The target is a YCII-related domain-containing protein from an Acidobacteriota bacterium.

Target sequence: MPLYLRLLTVSGSPDEVAAATKGHIEQLDRLRVAGQLHLAGEFVNGDGFVEILDVEDRFEAERLTRESPLVERGLTSWFLREWKESGHGR

Starting nanobody, numbered sequentially along the chain: QVQLQESGGGLVQAGGSLRLSCAASGTIFFILEMGWYRQAPGKEREFVATIILSWITVYADSVKGRFTISRDNAKNTVYLQMNSLKPEDTAVYYCAVEARPDPRLPGIEEYWGQGTQVTVSS

Backbone model:
Amino acid sequence: MPLYLRLLTVSGSPDEVAAATKGHIEQLDRLRVAGQLHLAGEFVNGDGFVEILDVEDRFEAERLTRESPLVERGLTSWFLREWKESGHGR
Amino acid sequence: QVQLQESGGGLVQAGGSLRLSCAASGTIFFILEMGWYRQAPGKEREFVATIILSWITVYADSVKGRFTISRDNAKNTVYLQMNSLKPEDTAVYYCAVEARPDPRLPGIEEYWGQGTQVTVSS
């Protein structure tokens, strides 16, 4: 399946962000078990996530993104773009 | 199979400082959250502070500005720096960790330490 880069930049009060982030990690856990999460990481000392989704199309990537508690509660700006791994990082 | 080792408690005068440590060991794939709770005699256990991932910190109102939580992910260790201590901070402090021990299974498990006594005298 194609890969989608998902960038999430998080903002909001610590209490709101804490609860929504736990829900986001639960989504990542489900995607990982289903083989739909190629890579996941977070900014060092930062406010966000970089994820590579392995899903059928952009519509599915956007649906999963809008289902995240971080997005649903308006606590993130997000960016989705189709992505391909290059040989340069090997 | 996660084990928690707390340290740093003790007796201190009001206005003093203590630093609590809690190290997590055993089979650990991912630690979502590390935090501190406290229980005074005759009271319910109450939230003190928590850190999610490495950067989301939440504090109880009663400790804001006096306590600082931090986390060393290389050592799987959480710290609680407690400054400007008051007699009402006297309690047993418990470390709590939410972690996934096995990467092949979903779900986060909750682990608790044995507690460390903090006593703040007038």

Every structure and binding outcome here is a computed prediction, untested by experiment.

## Mutant 1

The binder's I56 rests against the target's V17, A18 and T21, while its T57 grazes P14, E98 forms a salt bridge with K22, and P103 has a backbone hydrogen bond to R32. What does I56S/T57F/E98Y/P103Q do?

It is predicted to bind far worse, with no reliable pose. Giving up both a hydrophobic contact and a charge pair may be too much. The starting sequence remains the working design.

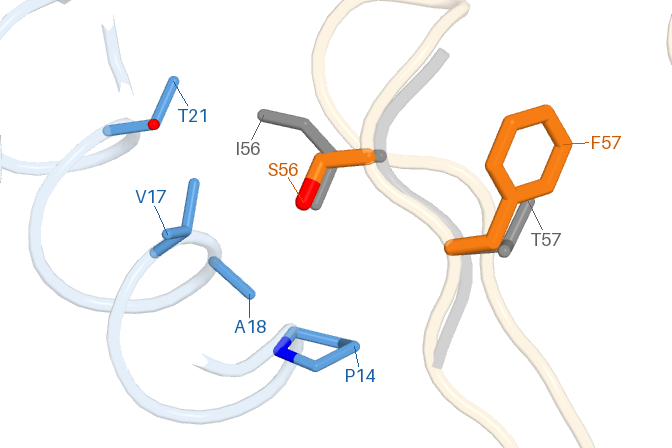
I56S and T57F laid onto the earlier pose near P14, V17, A18 and T21, with old side chains gray, new ones orange and target residues blue. Each close-up shows one of several predicted models, with close polar atoms joined by dashes; only those that persist from model to model count as bonds in the text.

## Mutant 2

T57 in CDR2 only brushes the target's P14, as P106 in CDR3 does D29 and V33. How does T57K/P106L fare?

This is a predicted gain, and it becomes the working design. K57 still just brushes P14, but L106 packs against D29 and V33. Leucine's longer reach toward that helix is the likelier cause, though neither change is tried alone.

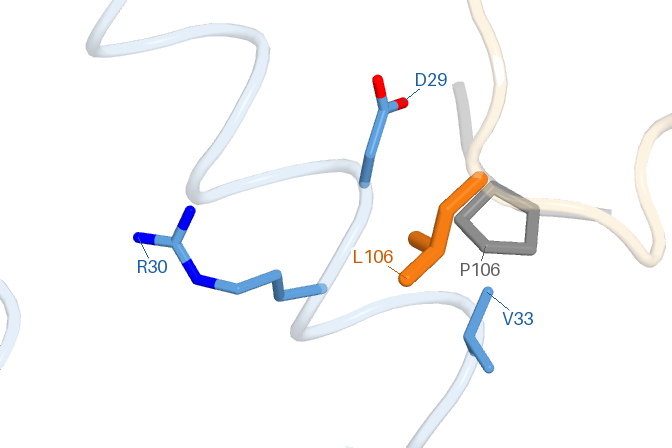
P106L beside the target's D29, R30 and V33.

## Mutant 3

The binder's F29 and L32 lie on the target's R32 and I25 respectively, while S54 grazes E42 and L105 grazes R32. What follows from F29L/L32F/S54L/L105I?

A large loss is predicted, and the mutant finds no dependable placement. The bulkier residues at 32 and 54 might crowd the interface, but the cause is unresolved.

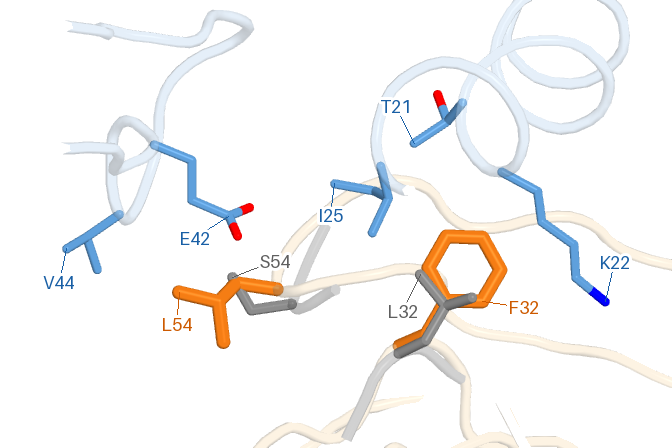
L32F and S54L near the target's K22, I25, E42 and V44.

## Mutant 4

L53 sits against the target's strand residues E42 and F49, and S54 lightly touches E42. What is the effect of L53W/S54G?

It is expected to hurt badly, leaving no trustworthy pose. Tryptophan may be too large for this space, and glycine may loosen CDR2.

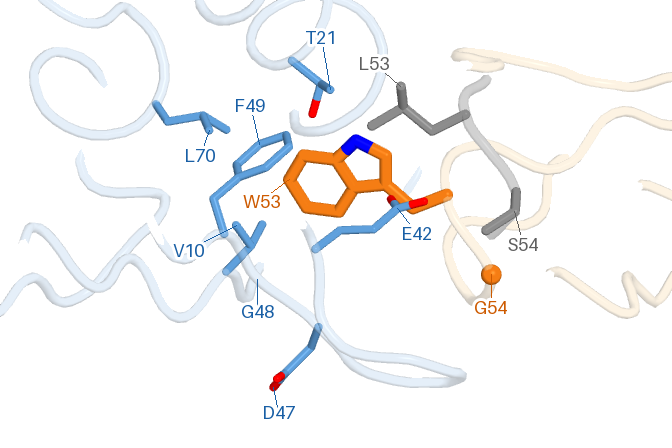
L53W and S54G near the target's T21, E42 and F49.

## Mutant 5

The binder's F30 leans on the target's I25, and L53 on E42 and F49. How does F30L/L53G compare with the working design?

Predicted binding is far worse, and the model cannot settle on a pose. Glycine removes the side chain that covers F49, which probably costs hydrophobic packing, though F30L may contribute.

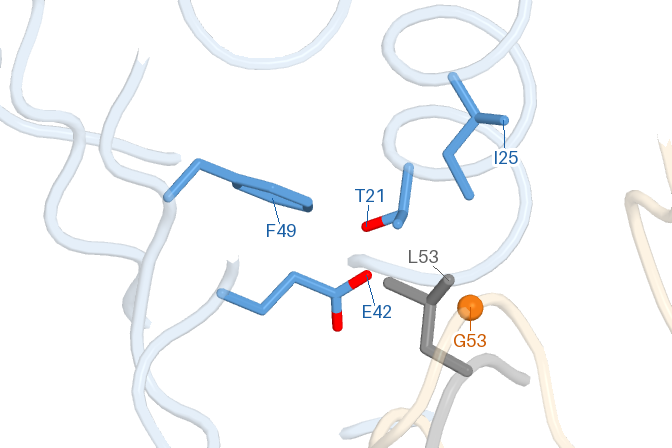
L53G beside the target's T21, I25, E42 and F49.

## Mutant 6

L53 and S54 both face the target's E42, with L53 also on F49; P103 has its backbone bond to R32, and L106 covers D29 and V33. What comes of L53K/S54H/P103W/L106N?

The result is a predicted loss. K53 reaches I25 and forms a salt bridge with E42, and H54 hydrogen-bonds to the target's backbone at F43 and V44. However, K53 leaves F49, W103 lacks the R32 bond, and N106 has no lasting contact. The new polar bonds apparently do not repay these losses.

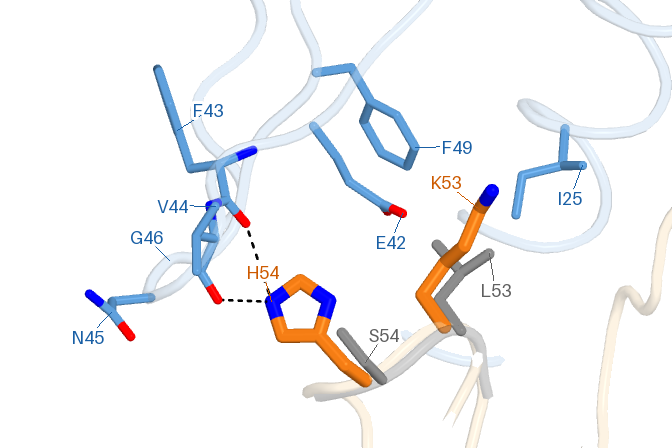
L53K and S54H near the target's I25, E42, F43, V44 and F49.

## Mutant 7

The binder's F29 and L105 meet the target's R32, the latter only lightly; S54 grazes E42, and E98 pairs with K22. Where does F29K/S54A/E98A/L105Q lead?

It is predicted to bind worse. None of the new residues keeps a steady contact, W55 loses its hydrogen bond to E42, and L106 slips off the target's D29. Breaking the K22 salt bridge is one plausible cause.

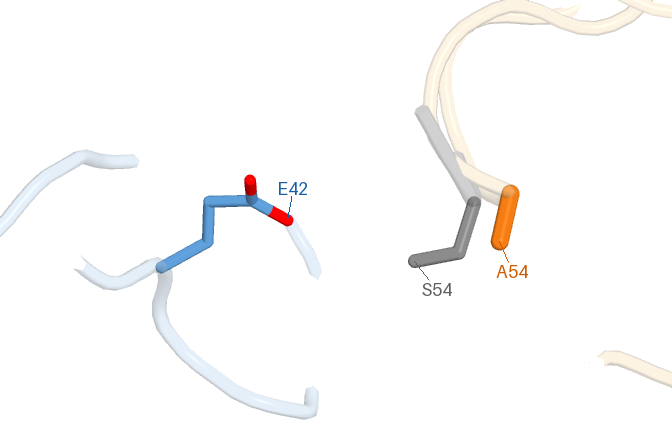
S54A beside the target's E42.

## Mutant 8

W55 lies against the target's V10, G46, D47 and F49 and hydrogen-bonds to E42, while I56 covers V17, A18 and T21. What happens with W55H/I56S?

Predicted binding falls sharply, and no convincing pose emerges. Both replacements are smaller and more polar, so CDR2 probably buries much less hydrophobic surface.

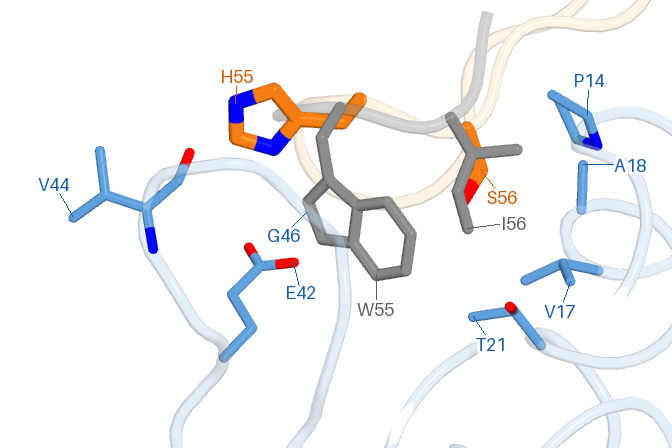
W55H and I56S near the target's V17, A18, T21, E42 and G46.

## Mutant 9

I56 fits against the target's V17, A18 and T21, and K57 skims P14. What does I56L/K57P bring?

A large predicted loss, with the binder's position left uncertain. Leucine is as hydrophobic as isoleucine but branches differently, so shape may matter here. Proline could also distort the neighbouring backbone.

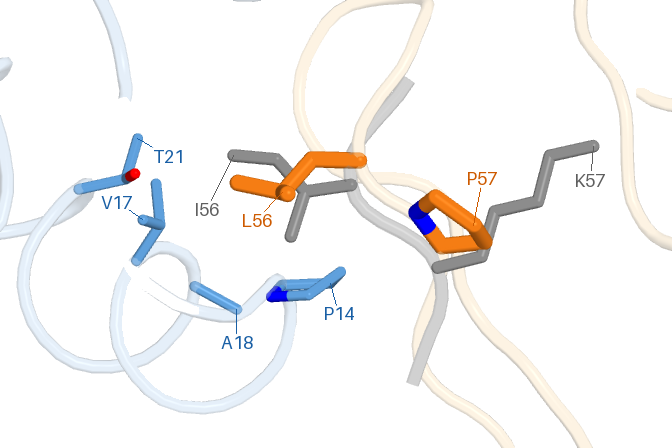
I56L and K57P near the target's P14, V17, A18 and T21.

## Mutant 10

W55 spans the target's V10, E42, G46, D47 and F49, and V58 rests on P14. How does W55S/V58Y perform?

The pair is expected to hurt greatly and yields no reliable pose. Serine probably cannot replace the broad indole ring, although tyrosine may also crowd P14.

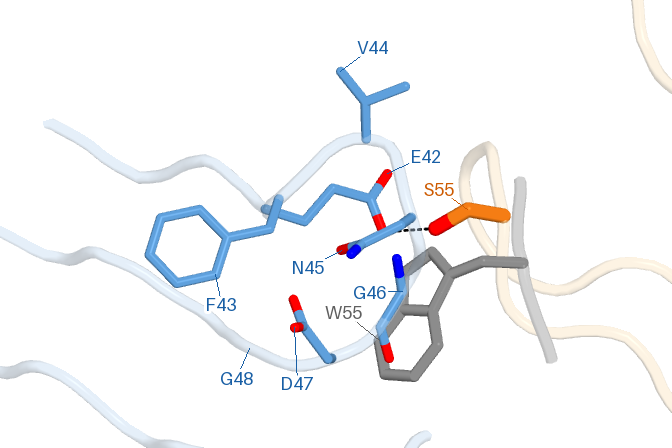
W55S beside the target's E42, G46, D47 and G48.

## Mutant 11

L53 contacts the target's E42 and F49, and L106 contacts D29 and V33. What do the two aromatic rings of L53Y/L106F do?

The mutant is predicted to bind worse. Y53 adds T21 and I25 to its contacts, but F106 keeps only V33, and W55 loses its hydrogen bond to E42. The rings may shift the fit enough to outweigh the added packing.

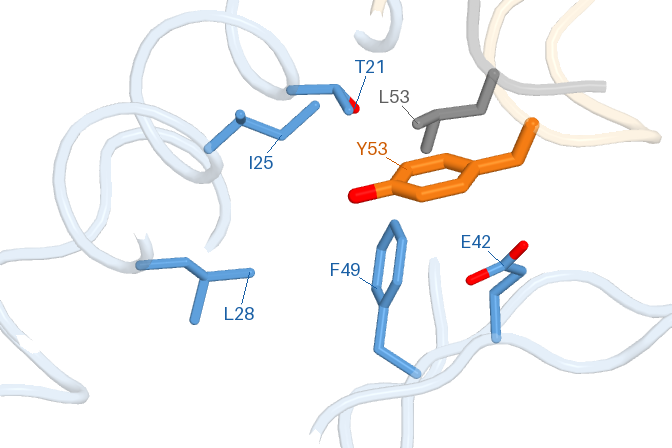
L53Y among the target's T21, I25, E42 and F49.

## Mutant 12

L53 faces E42 and F49 on the target's strands, and I56 faces V17, A18 and T21 on a helix. What is predicted for L53I/I56S?

Binding is expected to be far worse. I53 keeps both partners and adds I25, but S56 touches only T21. I52 also leaves A18, and W55 loses V10 and its E42 bond. This suggests that I56 helps seat the whole loop.

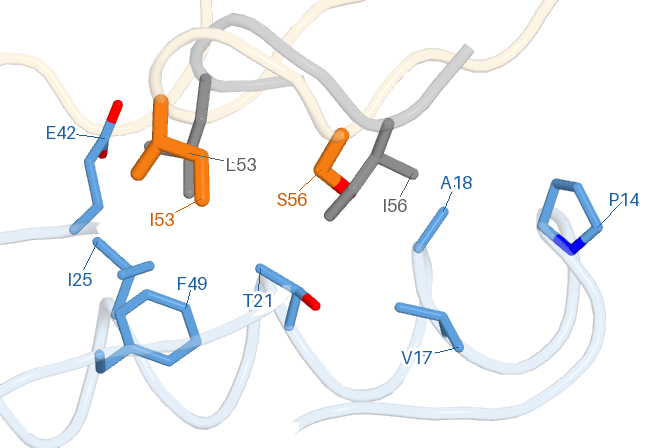
L53I and I56S near the target's V17, A18, T21, I25, E42 and F49.

## Mutant 13

W55 packs between the target's V10, G46, D47 and F49 and bonds to E42, while L106 lies on D29 and V33. How does W55V/L106Y turn out?

The predicted loss is large, with no credible pose. Valine is hydrophobic but lacks tryptophan's reach and hydrogen-bond donor, a likely problem whatever Y106 does.

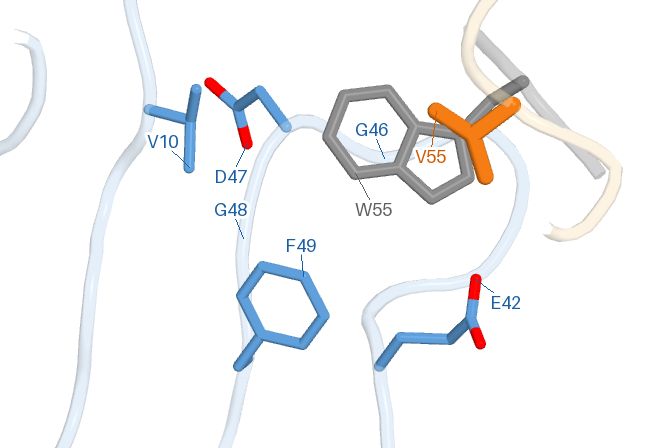
W55V laid onto the earlier pose near the target's V10, E42, G46, D47 and F49.

## Mutant 14

I52 touches the target's A18 and K22, L53 touches E42 and F49, P101 has no steady partner, and L105 grazes R32. What results from I52V/L53M/P101R/L105Q?

It is predicted to bind better and becomes the working design. V52 keeps A18, M53 bridges I25, E42 and F49, and Q105 makes a backbone hydrogen bond to R32, while R101 finds no partner. S54 now hydrogen-bonds to E42, and V58 reaches D15. Flexible methionine may let CDR2 settle more closely, but the credit cannot be divided, and L105Q made no such bond in mutant 7.

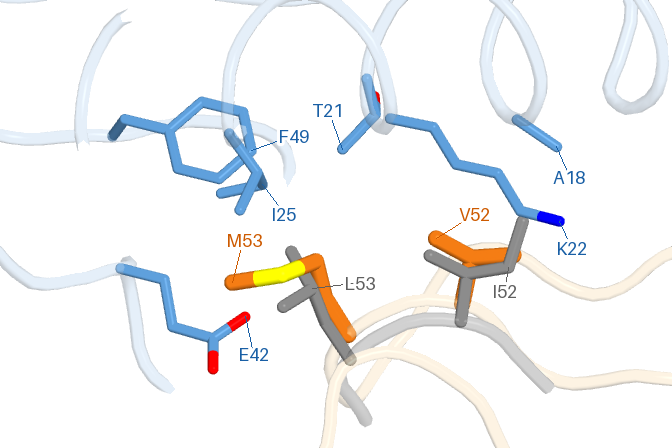
L53M and I52V near the target's A18, K22, I25, E42 and F49.

## Mutant 15

I56 covers the target's V17, A18 and T21, and K57 lightly meets P14. What difference does I56T/K57V make?

It is expected to hurt severely. V57 brushes P14 as lysine did, but T56 no longer reaches T21, and W55 loses V10. Threonine shares isoleucine's branching, yet seems too short and polar for this patch.

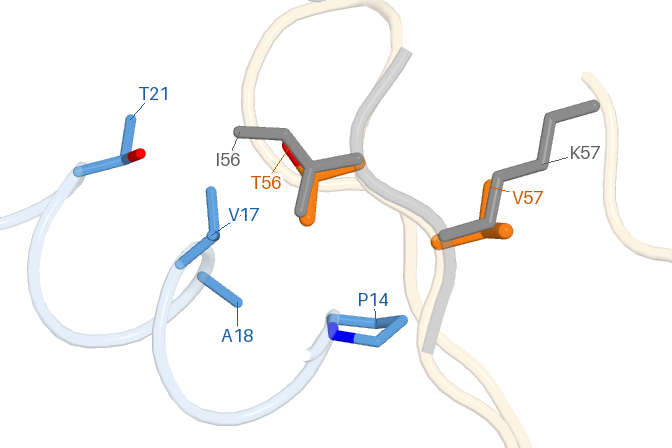
I56T and K57V near the target's P14, V17, A18 and T21.

## Mutant 16

I56 sits on the target's V17, A18 and T21. In CDR3, R100 forms a salt bridge with D29 near the like-charged R32, P103 bonds to R32 through the backbone, and L106 lies along D29, R30 and V33. How does I56L/R100Y/P103L/L106P fare?

Predicted binding drops steeply, and no pose is dependable. Removing the salt bridge and moving a proline could disrupt CDR3, while I56L again accompanies a loss.

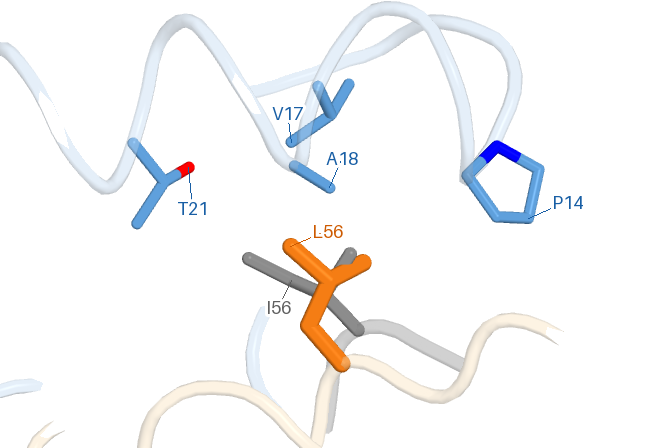
I56L beside the target's P14, V17, A18 and T21.

## Mutant 17

The binder's L32 packs against the target's K22 and I25, E33 pairs with K22, I56 covers V17, A18 and T21, and R100 pairs with D29. What follows from L32V/E33D/I56V/R100Q?

This mutant is predicted to bind far worse. D33 preserves the salt bridge, but V32 loses K22, V56 loses T21, and Q100 only skims D29 and R32. The shorter side chains and the missing charge pair probably add up.

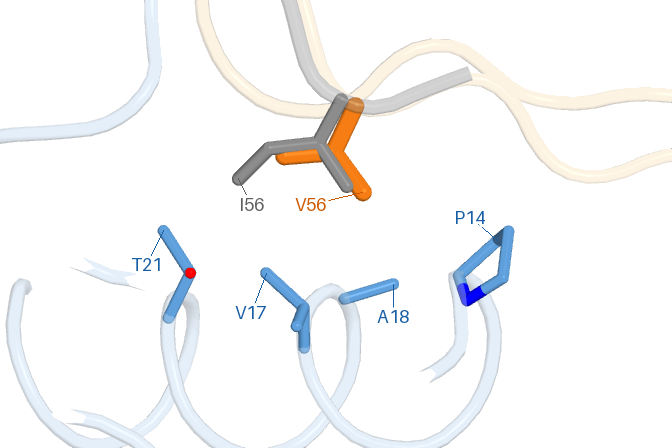
I56V beside the target's P14, V17, A18 and T21.

## Mutant 18

The binder's F30 rests on the target's I25, S54 hydrogen-bonds to E42, I56 lies on V17, A18 and T21, and E98 pairs with K22. What does F30Y/S54G/I56E/E98H do?

A large loss is predicted, without a reliable pose. Glutamate would place a charge on a mostly nonpolar patch, and two polar interactions are likely sacrificed as well.

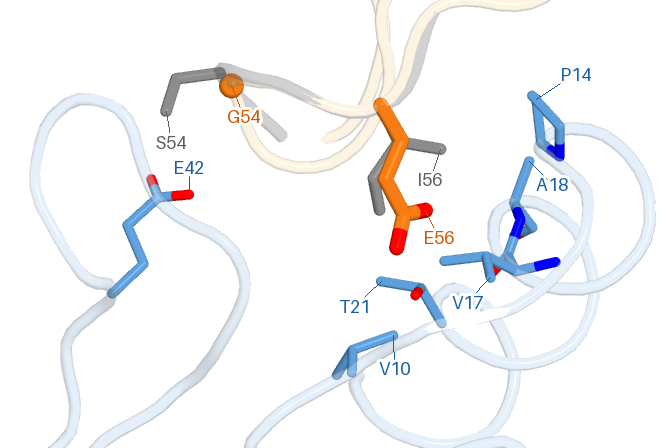
I56E and S54G laid onto the earlier pose near the target's V17, A18, T21 and E42.

## Mutant 19

The binder's F29 now only grazes the target's R32, and I108 has no steady contact. What is the effect of F29D/I108N?

The pair is expected to help, and it becomes the working design. The binder's D29 makes no lasting contact, N108 just brushes the target's D29, and S54 gains a backbone hydrogen bond to E42, while L32 leaves K22. Aspartate might suit the nearby positive R32, but the contacts do not clearly explain the gain.

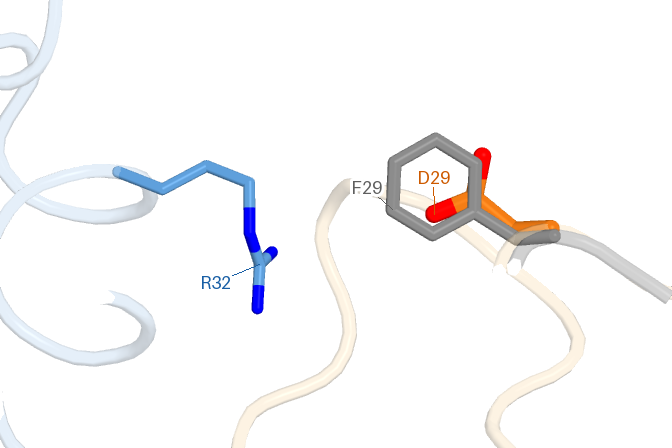
F29D near the target's R32.

## What the predictions favor

Mutant 19 is the best design overall, carrying F29D/I52V/L53M/T57K/P101R/L105Q/P106L/I108N. It has a confidently modelled interface and is predicted to bind far better than the starting nanobody.

Final sequence: QVQLQESGGGLVQAGGSLRLSCAASGTIDFILEMGWYRQAPGKEREFVATIVMSWIKVYADSVKGRFTISRDNAKNTVYLQMNSLKPEDTAVYYCAVEARRDPRQLGNEEYWGQGTQVTVSS

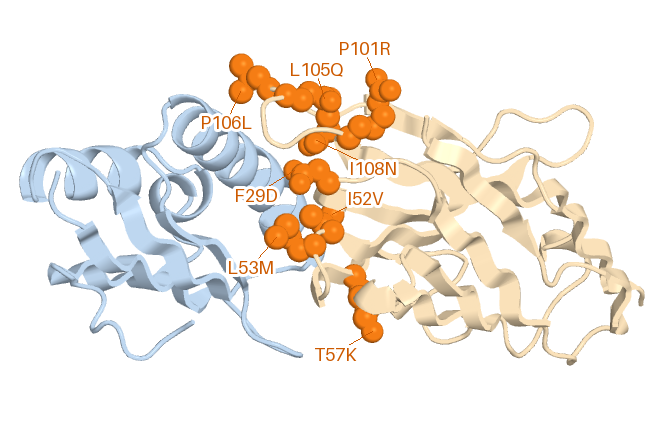
The final complex, with the target pale blue, the binder pale orange and side chains that differ from the start as orange spheres.

The predictions favor a closely fitted hydrophobic core in CDR2. The binder's W55 supplies a broad ring against the target's V10, G46, D47 and F49, plus a hydrogen bond to E42, and I56 covers V17, A18 and T21. Every mutant altering either residue is a large predicted loss, though always alongside other changes. Position 53 appears to suit a flexible, medium-sized nonpolar residue such as methionine across I25, E42 and F49, with a small hydrogen-bonding serine at 54. The binder's L32, V52 and V58 add packing on I25, T21 and P14/D15 respectively.

Around that core, the predictions favor acidic residues at binder positions 33 and 98 for the target's K22, and arginine at 100 for the target's D29. In CDR3, P103 and Q105 make backbone hydrogen bonds to R32, and leucine at 106 fits along D29, R30 and V33.

The predictions argue against shrinking W55, reshaping I56 or making it polar, placing glycine or a large ring at 53, replacing L106 with a polar or aromatic residue, and giving up the salt bridges.